# Reshaping a minibinder against a bacterial YfiR family protein

Our target was a bacterial protein of the YfiR family. Its site brought together the N-terminal helix, two other helical stretches and nearby strands, with hydrophobic side chains bordered by lysines and arginines.

Target sequence: MRAAFVLNFLKFAEWPTATPADSASALIIAALGTDAQSAALQAGLDGKEIQGRRITVRVFQDAEQWRREGKGCQALFITPSAAETWAELRAEIAGQPVLTICESPGFCEQGGMINLYEDDHRIRFEANPAAADQAGLKLRSTLLTLATIVKTKGGK

Starting binder, 64 residues long: NDEDDEERARLQREIFDEFYDQFQALLRAARAAGDTRLAAYIDERFEDSLIRLLDIFDRIERAQ

In silico complex, binder last:
Amino acid sequence: MRAAFVLNFLKFAEWPTATPADSASALIIAALGTDAQSAALQAGLDGKEIQGRRITVRVFQDAEQWRREGKGCQALFITPSAAETWAELRAEIAGQPVLTICESPGFCEQGGMINLYEDDHRIRFEANPAAADQAGLKLRSTLLTLATIVKTKGGK
Amino acid sequence: NDEDDEERARLQREIFDEFYDQFQALLRAARAAGDTRLAAYIDERFEDSLIRLLDIFDRIERAQ
Repeated sequence: MRAAFVLNFLKFAEWPTATPADSASALIIAALGTDAQSAALQAGLDGKEIQGRRITVRVFQDAEQWRREGKGCQALFITPSAAETWAELRAEIAGQPVLTICESPGFCEQGGMINLYEDDHRIRFEANPAAADQAGLKLRSTLLTLATIVKTKGGK
Repeated sequence: NDEDDEERARLQREIFDEFYDQFQALLRAARAAGDTRLAAYIDERFEDSLIRLLDIFDRIERAQ
């Protein structure tokens, strides 16, 4: 069920049109961490298509491997085991239109864009639309209607 | 107006929650029965249906 939410995050996020990002471009999701969440995301999304763009899920052991091999992604999925590296990653991708997704409490307060959590036996998510806007991404209102809206704590 | 937009959003969240709960119940039942083929099919149907539900919400919102 989580992969279905991520698929819709990709569908209802709008990247800048600096590349004419028509059907020829892949949507590359970089998954940081080799745990079950990354494998499930890859199994659920790899090879699927959204609005004429094919999704490619690439799994990286850690942020260091991603720095070497994974730059140029449209989305960054950070597993709980990699969540502690977010502060460094945030600074490294600042201003780049990379959709950031995690499953760790406080992610959106630290400038992350989307955070999955469970509440009342349901999958829920937080969204930080200001963080997305600062990266040049738009989260469509349809998505935000279902989100808990969060702001970056102590800043922009 | 803003009050109508807020009521629509509330109703959409209620519809979404009911939709989610029904698929979750189906998936849990299939898994409890050990029917992995049915569980995989339900999971696939959830994904496809969620996309369509959100497309419908988006179209309604744009028509306003």

The binder presented two helices. The first lay against target F5, R122 and L146, while the second ran past target A4, N8, K11 and F12 toward target R140. Throughout, target residues are labelled as such, and all others are the binder's. Every structure and binding outcome here was computed, and none was measured.

Each mutant was built on the running best, initially the starting design, and compared with it.

## D21Q/E47W/L54M

D21Q/E47W/L54M was evaluated for its predicted effect on binding, and the call was strongly unfavorable. D21 and E47 had formed salt bridges with target R122 and K48, and their neutral replacements gave up both. M54 reached additional target leucines, but F46 lost its hold on target A4 and F5. The missing charge pairs may have mattered, though we could not single out one swap.

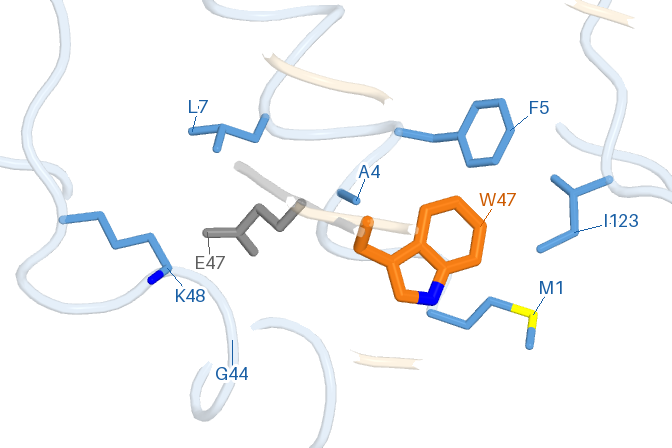
E47W beside target A4, L7 and K48, with the old side chain gray, the new one orange and target residues blue. The close-ups each come from a single predicted structure, whose polar contacts are dashed; a bond that most other predictions lack is treated as absent in the text.

## F23M/L50R

Per the model, F23M/L50R probably impaired recognition of the target severely. F23 had only grazed target M1, whereas L50 had rested against target A4 and N8. The mutant could not be placed reliably, so we had no new contacts to read. One possibility was that a long, charged arginine fitted poorly so close to the target helix.

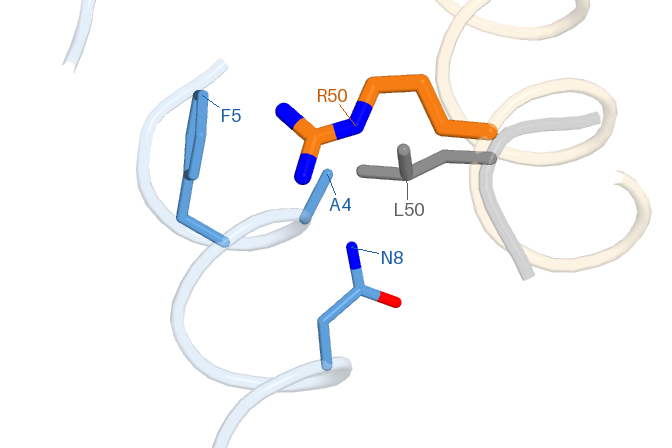
L50R with target A4, F5 and N8.

## L27Y/F46M/I51Q

Against the running best, L27Y/F46M/I51Q likely lost on predicted binding. Each position surrendered something: Y27 no longer held target M1, M46 let go of target A4 and F5, and Q51 kept target L7 but not K11. Neighboring L50 also lost its packing. Together, the swaps seemed to thin the hydrophobic cover over the target's first helix.

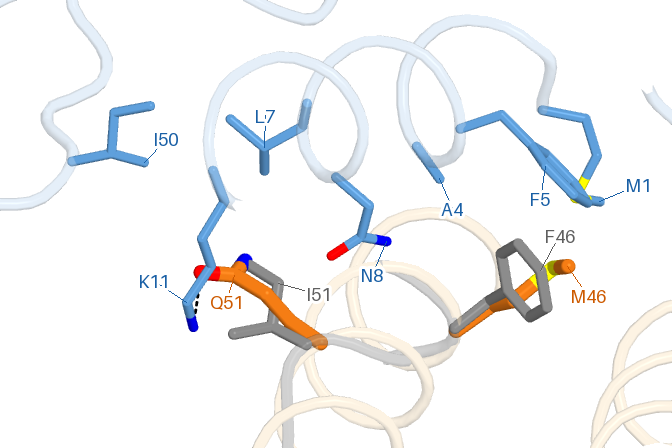
I51Q and F46M with target M1, A4, F5, L7 and K11.

## D21N/R62G

With D21N/R62G applied, modelled binding was reduced. Glycine removed a positive charge near target R140, which might have been a relief. However, N21 only brushed target R122, where D21 had made a salt bridge, and the bridge from D17 to target R124 disappeared too. Those losses, or glycine's poor ability to support a helix, could have outweighed any benefit.

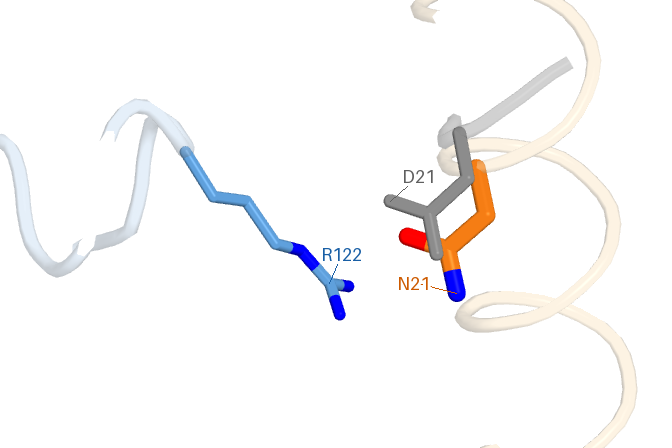
D21N beside target R122.

## A9L/L54N/D58Q

Computed scoring of A9L/L54N/D58Q placed it far below the running best. L9 gained packing on target T145, while R13 lost its hydrogen bond there. N54 hydrogen-bonded to target N8 but put a polar amide against target F12. Q58 traded the salt bridge with target R140 for a hydrogen bond and left target F12. The new polar contacts apparently made poor substitutes for hydrophobic packing and paired charges.

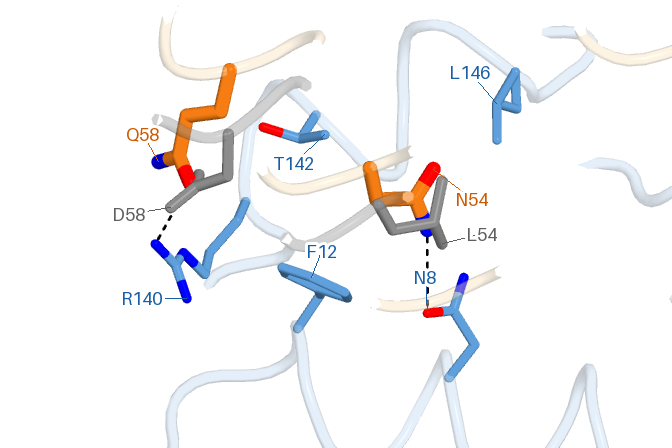
L54N and D58Q among target N8, F12, R140 and T142.

## R13N

For R13N, the predicted effect on binding was neutral. Arginine had packed against target T145 and L146 and hydrogen-bonded to the backbone of target T145. The shorter asparagine kept only the hydrogen bond, suggesting that the long side chain's packing was dispensable. We stayed with the starting design.

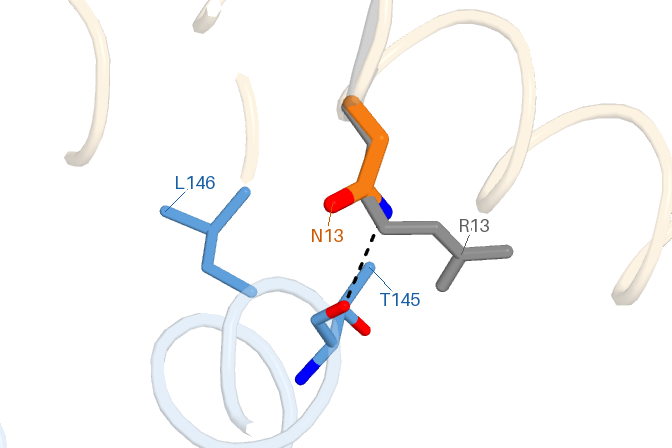
R13N next to target T145 and L146.

## F46Y

According to the model, F46Y probably enhanced recognition of the target. Tyrosine covered target M1, A4 and F5, just as phenylalanine had, and its hydroxyl made no new hydrogen bond to the target. Elsewhere, L54 slipped off target T142. The contacts did not explain the gain, but it belonged to this single swap, and Y46 was carried forward.

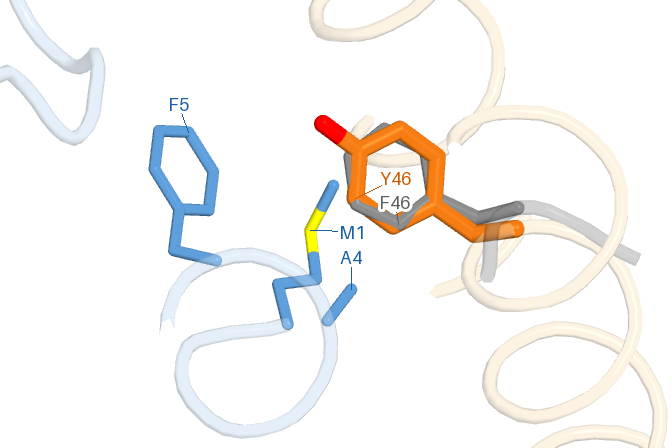
F46Y against target M1, A4 and F5.

## Y41R/S49E/L50S

Set against the running best, Y41R/S49E/L50S likely won on predicted binding. Positions 41 and 49 made no lasting target contact before or after. At position 50, leucine's packing on target A4 and N8 gave way to a serine hydrogen bond with target N8, and both L54 and E61 gained packing on target T142. A small polar residue may have suited that amide better, although serine was never tested alone. All three swaps were kept.

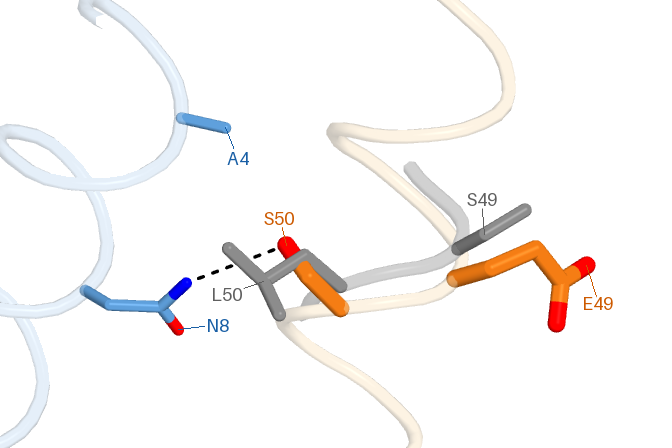
L50S and S49E with target A4 and N8.

## Y20L/Y46V

With Y20L/Y46V in place, expected binding fell sharply. Y20 had spanned two parts of the site, touching target M1 and F5 as well as target R122 and I123, with a hydrogen bond to the latter's backbone. Leucine reached only the first pair. V46 scarcely met target M1 and A4, which tyrosine had covered. Smaller aliphatic side chains apparently could not fill the space of the two rings.

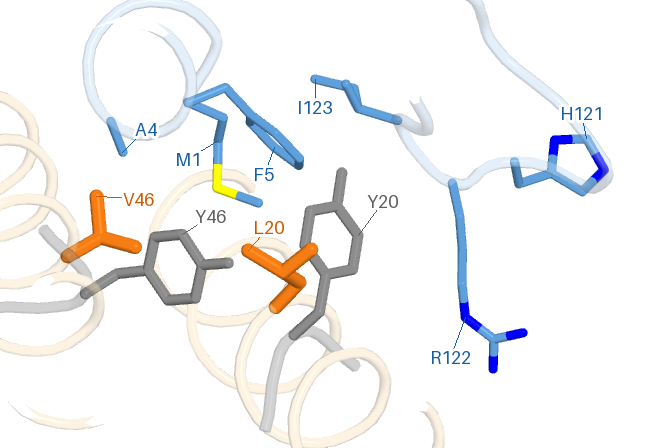
Y20L and Y46V among target M1, A4, F5, R122 and I123.

## Q12L

The calculation placed Q12L about level with the running best. Q12 sat in the first helix at the fringe of the interface, skimming target T145 and L146, and leucine found no stable contact at all. Extra hydrophobicity seemed to offer little without a surface to cover, and the swap was left behind.

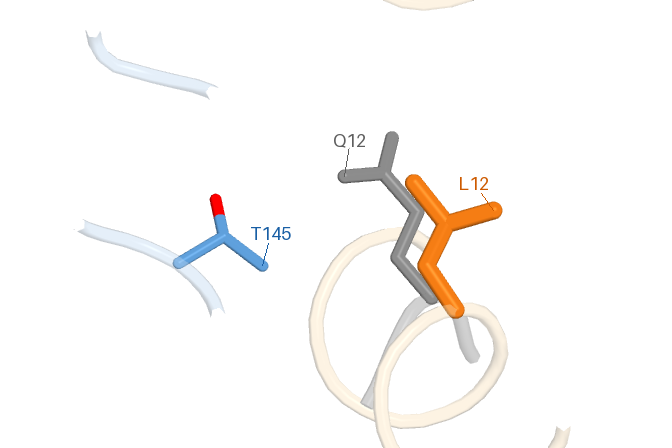
Q12L with target T145.

## Q24M

Q24M was evaluated for its effect on modelled binding, and the call was neutral. Glutamine had leaned on target M1 and hydrogen-bonded to the backbone of target H121. Methionine preserved only the packing, so the bond was perhaps worth little, or was offset by a more hydrophobic contact. Q24 stayed.

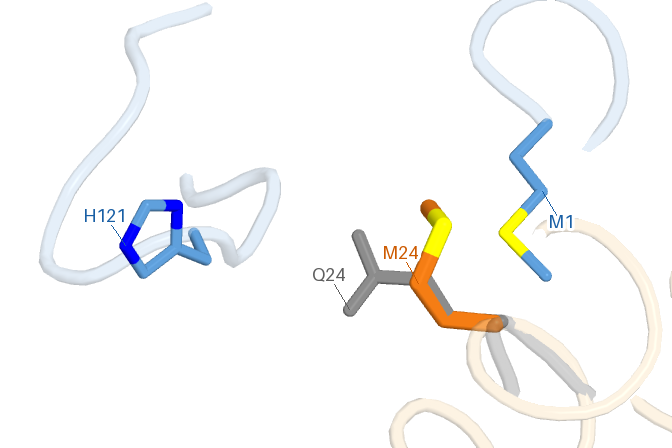
Q24M beside target M1 and H121.

## E47I/I51A

Per the model, E47I/I51A probably improved recognition of the target. I47 gave up glutamate's salt bridge and its contact with target L7, but packed against target A3, A4, G44 and K48. Meanwhile, the binder's D48 took over the bridge to target K48. The smaller A51 released target L7 while still touching target K11. The pair may have improved the hydrophobic fit without sacrificing a charge pair, and both swaps joined the running best.

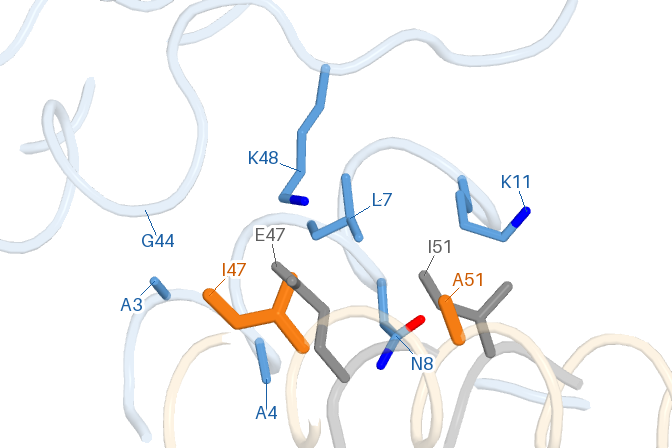
E47I and I51A with target A3, A4, L7, K11, G44 and K48.

## L54I

Compared with the running best, L54I likely lost on computed binding. Leucine had nestled among target N8, F12, T142 and L146. Isoleucine missed target T142, and A51 came away from target K11. These isomers differ in where they branch, so shape seemed to matter here beyond hydrophobicity alone.

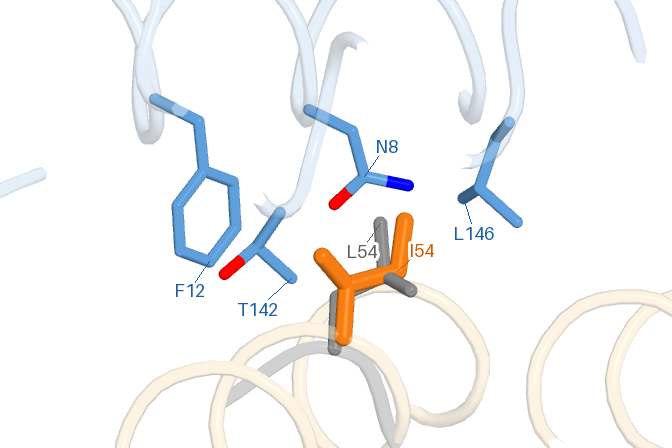
L54I among target N8, F12, T142 and L146.

## D21N/Y46S

With D21N/Y46S applied, predicted binding was greatly reduced. N21 made a hydrogen bond to target R122 in place of the salt bridge, S46 retained target M1 but lost target A4, and Q24 lost its bond to target H121. The result echoed earlier setbacks involving this acid and this ring, although their separate costs remained unknown.

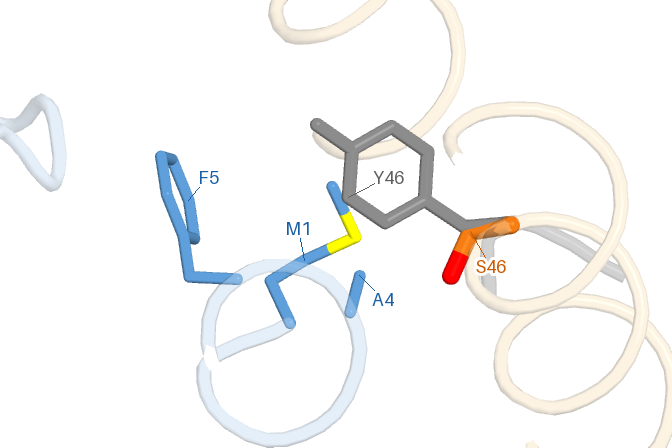
Y46S with target M1, A4 and F5.

## D17Y

Scoring of D17Y put its predicted binding roughly level with the running best. Tyrosine still lay against target R122, but exchanged aspartate's salt bridge with target R124 for a hydrogen bond to the backbone of target I123. R13 and I47 picked up packing on target L146 and L7, respectively. Gains and losses plausibly cancelled, and D17 remained.

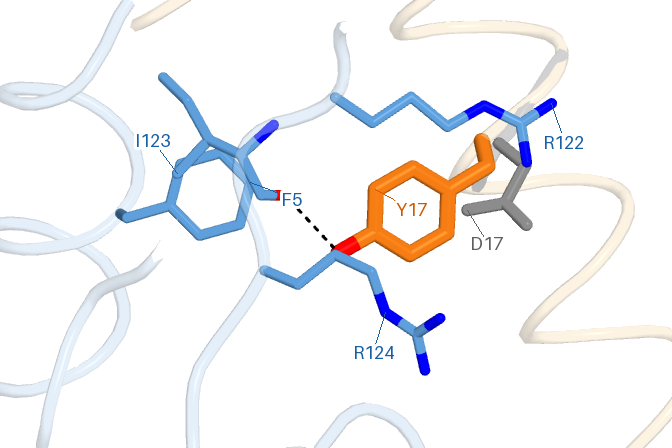
D17Y near target R122, I123 and R124.

## A9H/D58P/R62Y

For A9H/D58P/R62Y, the computed call on binding was strongly unfavorable. H9 gained packing on target T145, but neither P58 nor Y62 held on to the target. Gone were D58's salt bridge to target R140, its hydrogen bond to target T142 and its packing on target F12. E61 also lost its hydrogen bonds to target S141 and T142. Proline lacks the backbone hydrogen that a helix needs, so it may have disturbed this whole end of the binder.

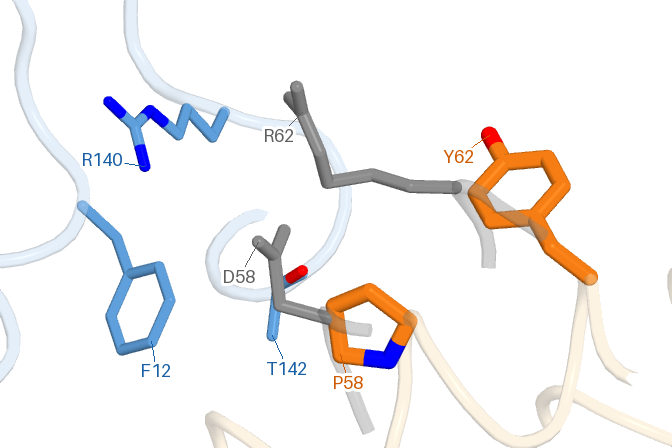
D58P and R62Y with target F12, R140 and T142.

## Y20F/Y46W

In the model, Y20F/Y46W probably left recognition of the target intact. F20 lost the hydrogen bond to target I123 but preserved tyrosine's packing. W46 still covered target M1 and A4 and added a hydrogen bond to the backbone of target M1. Set beside Y20L/Y46V, this suggested that aromatic bulk mattered more than the particular ring, though one swap could have compensated for the other. Neither was adopted.

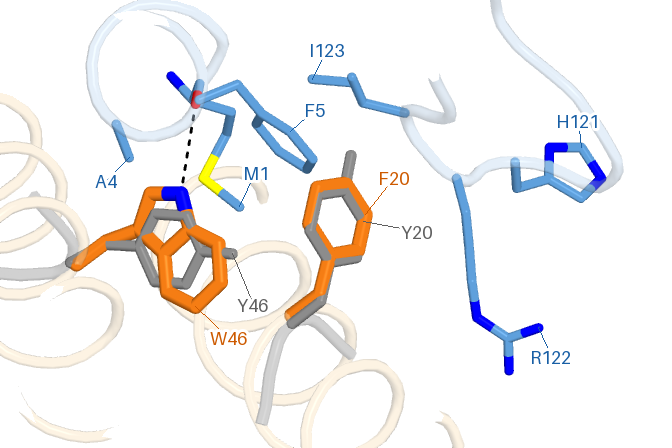
Y20F and Y46W among target M1, A4, F5, R122 and I123.

## F46Y/Y41R/S49E/L50S/E47I/I51A together

The best design overall carried these six swaps, all in the second helix, and its predicted binding was far better than that of the start.

Final sequence: NDEDDEERARLQREIFDEFYDQFQALLRAARAAGDTRLAARIDERYIDESARLLDIFDRIERAQ

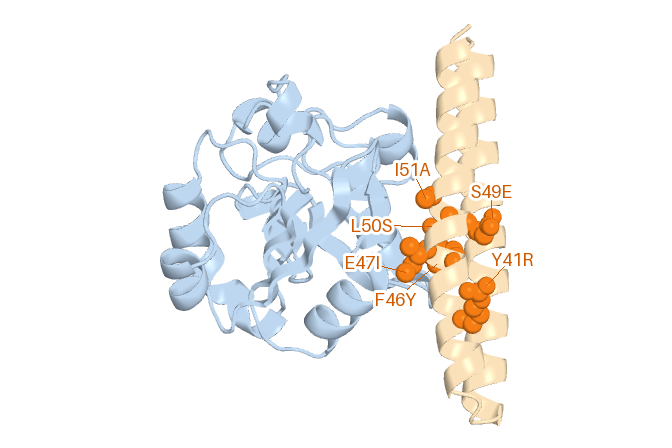
The whole final complex, with the target pale blue, the binder pale orange and side chains that differ from the start as orange spheres.

So what did this target want from a binder? At the center, the predictions favored aromatic rings at binder positions 20 and 46, around target M1, A4 and F5, with tyrosine preferred to phenylalanine at 46. They also favored leucine at 54, against target F12 and L146. Along the target's first helix, they preferred a hydrophobic I47 paired with a small A51, and a small polar S50 facing target N8, although these arrived in groups.

Around that center, the favored designs kept acids opposite the target's positive charges: D21 for target R122, D58 for target R140, and E47 or D48 for target K48. D55 paired with target K11 but was never varied. Positions 12, 13, 17 and 24 each tolerated the one replacement tried.

The changes to avoid, on these predictions, were isoleucine at 54 and combinations that stripped away the rings, neutralized D21 or D58, or introduced arginine at 50, asparagine at 54 or proline at 58.